Side-chain substitutions in a minibinder against a HutD family protein

The target is a HutD family protein from an unclassified Pseudoclavibacter.

Target sequence: MTTSSHVPSQVIFVAERIEVIRFRDLSEVRWRNGTGRTVTLVQSPLDAPIDEVDWRLSIATIDSEATFSDFIGYDRWLMSIGPAGLTLRIDGEQCELAPFESVRFRGDDPVTSRPHGSGERDLNLMVRSGSVHADLRLSTLRPEEHLLLQGGDAQVEIGILVSGTASAASPKGSERVREVIELNDAIVARNDDVGLDAGHTGAVVVVAQLRQAHVDR

Starting binder sequence: DRERRRERRRERRREMAQLRRMLRYLERMMSGKDPRSPRLASGNSRRRSGKHEVVFNLDNPGPGAFEDALEIMYKDAQERLAALEAEEAADA

All structures and binding changes described here are computational predictions, unconfirmed by measurement.

Introducing R21V and D59G into the starting binder increases its predicted affinity. In the binder's first helix, Arg21 only grazes the target, whereas Val21 rests against the target's Pro83, a natural partner for a small hydrophobic group. Binder loop residue 59 gives up its salt bridge to the target's Arg137 and its hydrogen bond to Ser139, but keeps a backbone hydrogen bond with Leu138. The binder's second helix also gains contacts with the target's Ala98 and Glu101. Both substitutions are carried forward, their separate contributions unresolved.

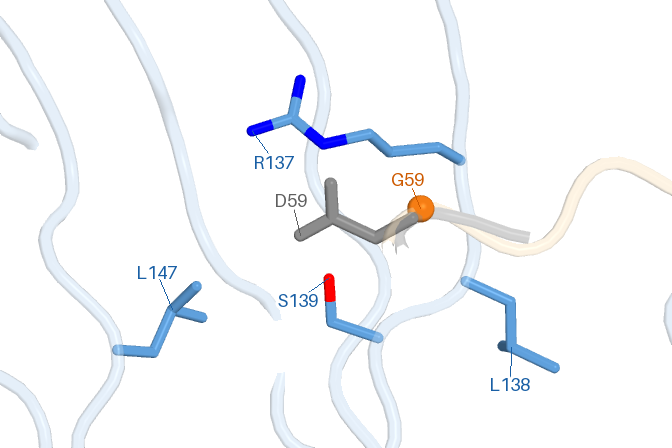
D59G near the target's Arg137, Leu138 and Ser139, with the old side chain gray, the new one orange and target residues blue. Dashes in these pictures mark polar contacts in a single prediction; the description keeps to bonds found in a majority of the models.

In terms of binding, G59A with I72P presumably makes the binder far inferior to the best design so far. Binder Gly59 had bonded to the target's Leu138, and Ile72 had lain against its Gly202, Ala203 and Val204, but the variant cannot be placed reliably on the target. Proline is the likelier cause, since it lacks the amide hydrogen needed to continue the binder's third helix, although the alanine is not tested alone. Neither substitution is kept.

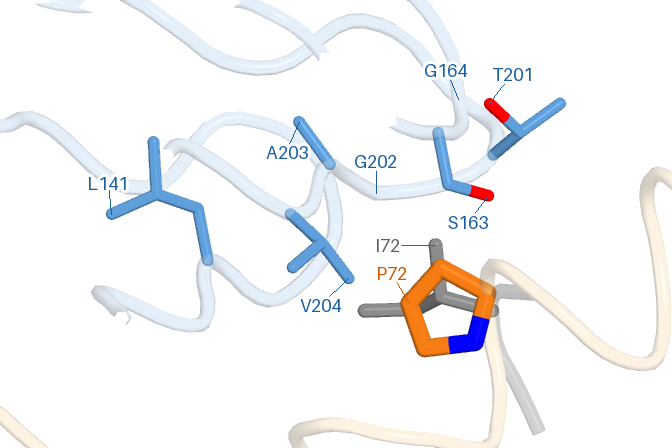
I72P with the target's Gly202, Ala203 and Val204.

Next to the best design so far, the A17E and A69L variant is predicted to bind better. Binder residue 17 has no steady contact before or after. In the third helix, Ala69 reached only the target's Thr140, while Leu69 also reaches Phe100, Leu138 and Val204. Fuller coverage of this largely hydrophobic patch probably explains the gain, though an indirect effect of Glu17 cannot be excluded. This becomes the best design so far.

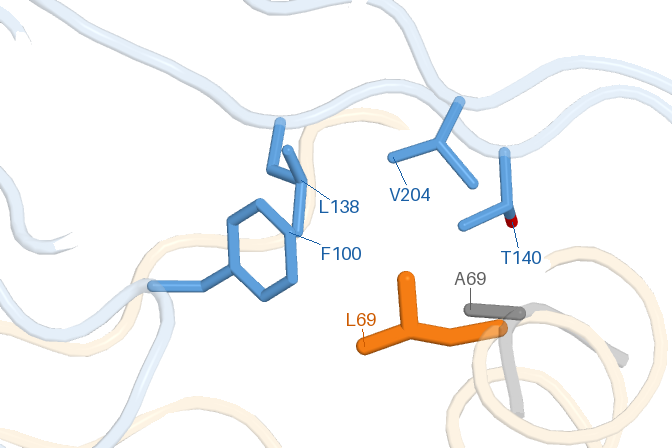
A69L among the target's Phe100, Leu138, Thr140 and Val204.

With V21L and V55T, predicted affinity is maintained. Leucine at binder position 21 meets the target's Pro83 as valine does. In the binder's second strand, Thr55 keeps the backbone pairing with the target's Ser102 and adds a side-chain hydrogen bond to it. Such a bond may gain little, because both hydroxyl groups could otherwise bond to water. The valines stay.

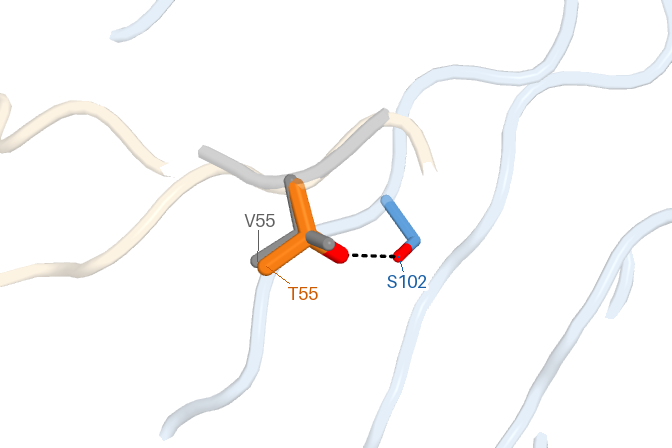
V55T beside the target's Ser102.

Introducing V21L and G59D leaves the computed affinity essentially unchanged. Binder Leu21 again covers the target's Pro83, and Asp59 recovers the salt bridge to the target's Arg137 and the hydrogen bond to Ser139. These polar contacts seem dispensable, which suggests that the first design owed more to replacing Arg21 than to removing Asp59. Val21 and Gly59 are retained.

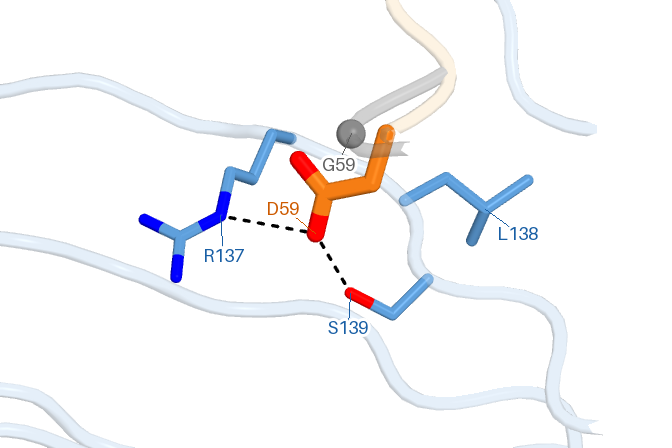
G59D with the target's Arg137, Leu138 and Ser139.

V55L with I72L presumably puts the binder on par with the best design so far. Binder Leu55 preserves the backbone bond to the target's Ser102, and Leu72 covers the target's Gly202, Ala203 and Val204 as isoleucine did, although the binder's Leu69 loses some packing. Both positions appear to accept a similar aliphatic side chain. Neither change is adopted.

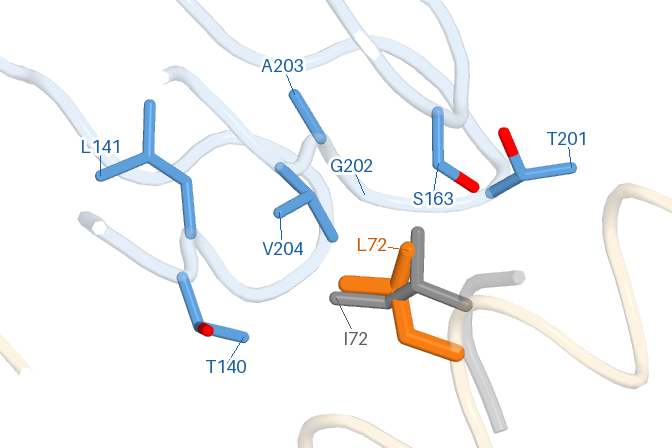
I72L against the target's Gly202, Ala203 and Val204.

Compared with the best design so far, the N60Q and K75T variant is expected to bind equally well. Binder Asn60, in the loop, had hydrogen-bonded to the backbone of the target's Thr140, and the longer glutamine finds no lasting partner. In the third helix, Thr75 loses the lysine's bond to the target's His200 backbone and scarcely reaches Thr201. Neither original contact seems essential, but the substitutions offer no advantage and are dropped.

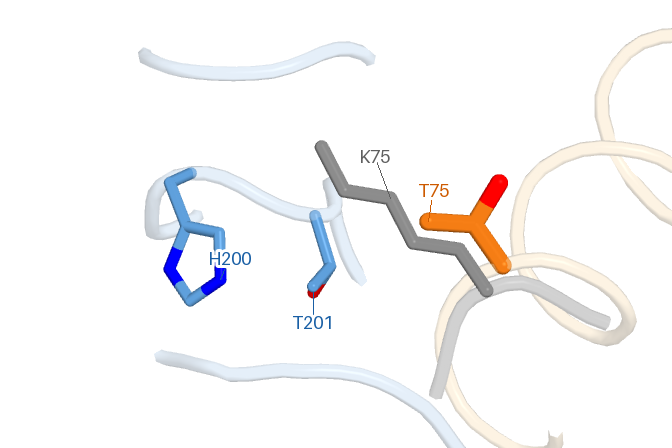
K75T near the target's His200 and Thr201.

With E53Y and N60Y, predicted affinity decreases. Binder Glu53, in the second strand, only brushed the target, whereas Tyr53 lies against the target's Ile90, Glu93, Cys95 and Val103 and bonds to the Gln94 backbone. Tyr60 loses the bond to the target's Thr140. In the binder's first strand, Arg47 loses its links to the target's Glu96 and Glu101, and Ser49 its packing on Cys95. The bulky ring at 53 may make its contacts at that strand's expense, though Tyr60 could share the blame. The pair is discarded.

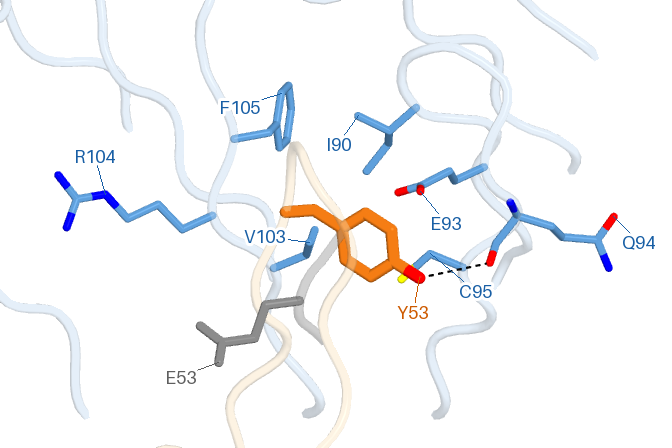
E53Y among the target's Ile90, Glu93, Gln94, Cys95 and Val103, with the old binder laid onto the new pose.

Introducing L58I and K75F has no appreciable effect on predicted affinity. The binder's loop residue Leu58 sat against the target's Leu138, which isoleucine only skims. Phe75 replaces the lysine's hydrogen bond with packing against the target's His200 and Thr201. The changes may each be minor or may offset one another, and neither is carried forward.

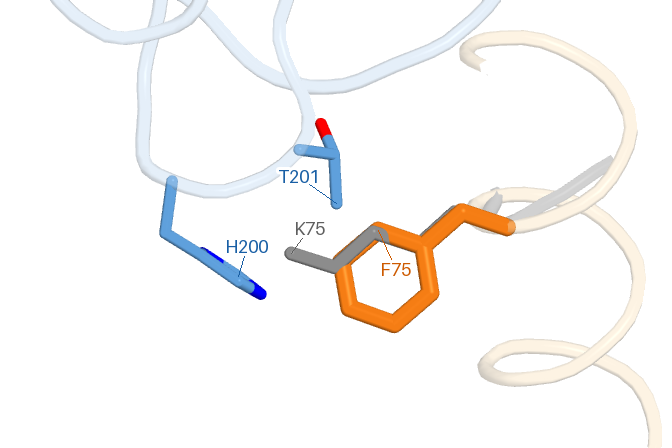
K75F beside the target's His200 and Thr201.

For binding the target, I72N with D76S is presumably inferior to the best design so far. Binder Asn72 bonds to the backbone of the target's Leu141 but abandons the packing on Gly202, Ala203 and Val204. One helical turn away, Ser76 keeps the aspartate's bond to the target's Gly164 backbone but loses its bond to Ser163 and its packing on both. Since leucine is tolerated at 72, the loss of hydrophobic cover is a plausible cause, although the shorter residue at 76 may also matter. Ile72 and Asp76 remain.

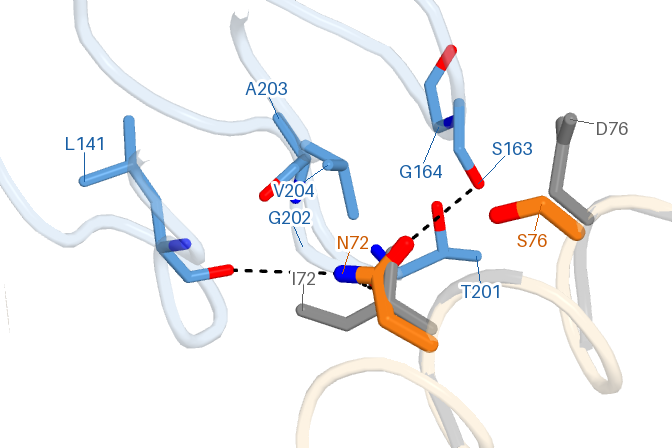
I72N and D76S with the target's Leu141, Ser163, Gly164 and Gly202 to Val204.

The R36W and N60L variant is modelled to bind about as well as the best design so far. In the binder's second helix, Arg36 bonded to the target's Ala84 backbone and touched Ala98, while Trp36 spreads over Ala98, Pro99 and His116. Binder Leu60 cannot make the asparagine's bond to the target's Thr140, and the binder's Val21 and Gly59 lose contacts too. The broader aromatic surface brings no net gain, and the pair is set aside.

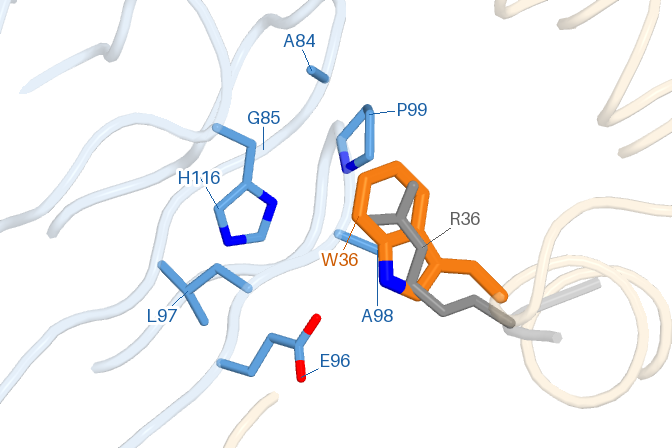
R36W near the target's Ala84, Ala98, Pro99 and His116.

Predicted affinity holds steady with R39E and V55T. Reversing the charge at binder position 39 removes a salt bridge to the target's Glu101, but the binder's nearby Arg36 forms one instead, which may compensate. Binder Thr55 again adds a hydrogen bond to the target's Ser102 without evident benefit. The best design so far stands.

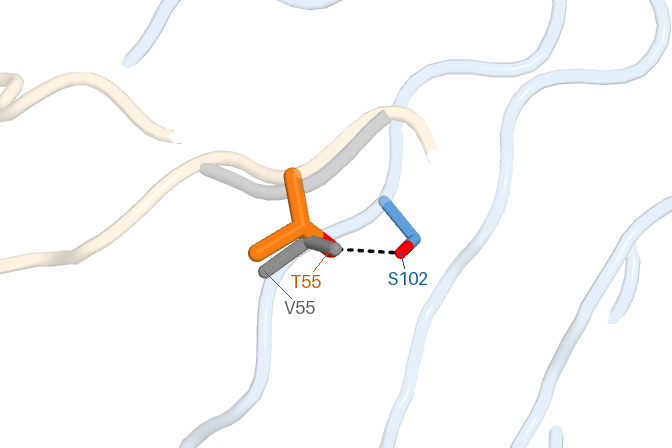
V55T and the target's Ser102.

Introducing D68A and E79H leaves the expected affinity about where it was. Both lie in the binder's third helix. Ala68 cannot keep the aspartate's salt bridge to the target's Arg142, and His79 loses the glutamate's hydrogen bond to the target's His200. These polar pairs probably contribute little, as is common where water competes for the same groups. Neither substitution is retained.

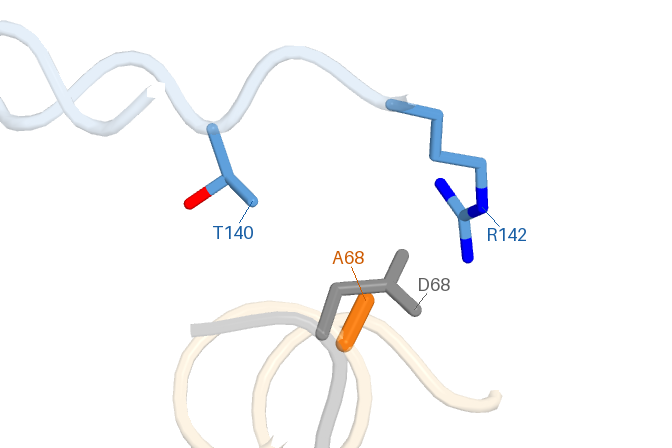
D68A near the target's Thr140 and Arg142.

M22I with K51E presumably leaves the binder level with the best design so far. Ile22 takes over the methionine's contact between the binder's first helix and the target's Pro83. In a binder loop, Glu51 loses the lysine's salt bridge to the target's Asp91 and brings a like charge close to Glu93, yet keeps its backbone bond to that residue. The contacts do not explain why this unfavorable pairing is tolerated. Met22 and Lys51 stay.

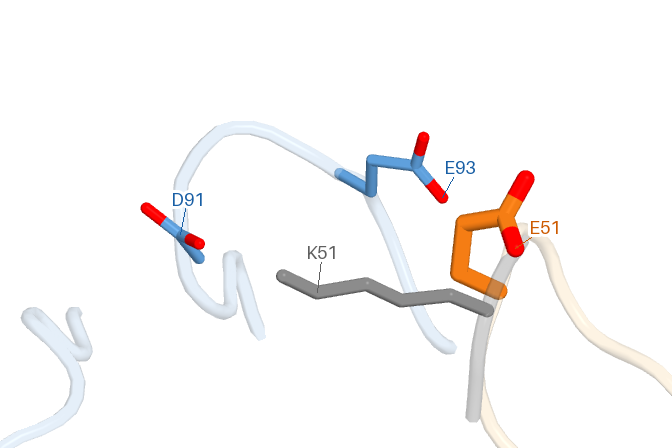
K51E beside the target's Asp91 and Glu93.

Relative to the best design so far, the R36K and L69Y variant is predicted to bind similarly. Binder Lys36 keeps neither of the arginine's contacts with the target's Ala84 and Ala98. Tyr69 still covers the target's Phe100, Thr140 and Val204, though not Leu138, so this patch appears to accept an aromatic ring as well as leucine. The substitutions are not adopted.

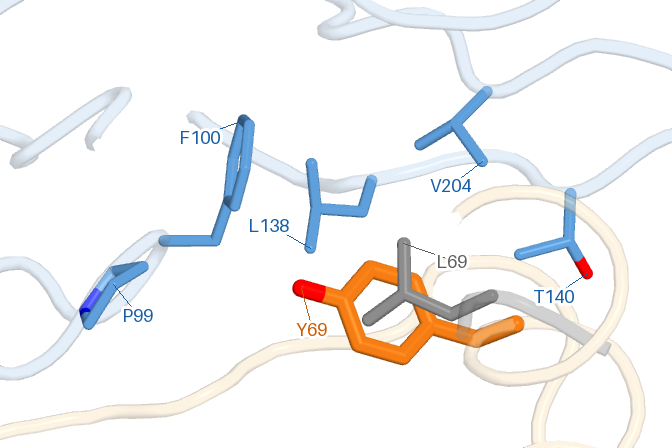
L69Y among the target's Phe100, Leu138, Thr140 and Val204.

The best design overall carries A17E, R21V, D59G and A69L. It is predicted to bind far better than the starting binder, with a confidently modelled interface.

Final binder sequence: DRERRRERRRERRREMEQLRVMLRYLERMMSGKDPRSPRLASGNSRRRSGKHEVVFNLGNPGPGAFEDLLEIMYKDAQERLAALEAEEAADA

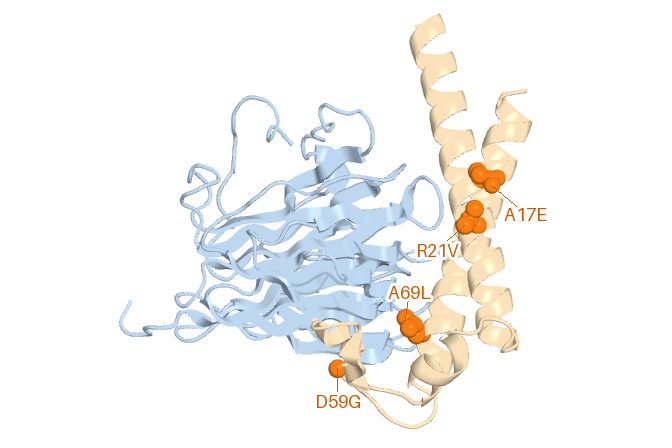
The whole final complex, with the target pale blue, the binder pale orange and side chains that differ from the start as orange spheres.

The predictions favor hydrophobic coverage of this target, supported by backbone pairing. Binder position 69 is best served by a large side chain, leucine or tyrosine, over the target's Phe100, Thr140 and Val204. Position 72 suits isoleucine or leucine against the target's Gly202 to Val204, and position 21 suits valine or leucine against its Pro83. Binder residues 55, 57 and 59 form backbone bonds with the target's Ser102 and Leu138, and the side chains at 55 and 59 have some freedom. The binder's Arg47, facing the target's Glu96 and Glu101, and its Asp76, facing Ser163 and Gly164, are prudent to keep, although neither is tested alone.

Polar contacts from binder positions 36, 39, 51, 60, 68, 75 and 79 appear negotiable. The combinations the predictions disfavor are proline at 72 with alanine at 59, asparagine at 72 with serine at 76, and tyrosines at 53 and 60. They argue for keeping the third helix intact and its hydrophobic face covered, and against adding bulk that displaces existing strand contacts.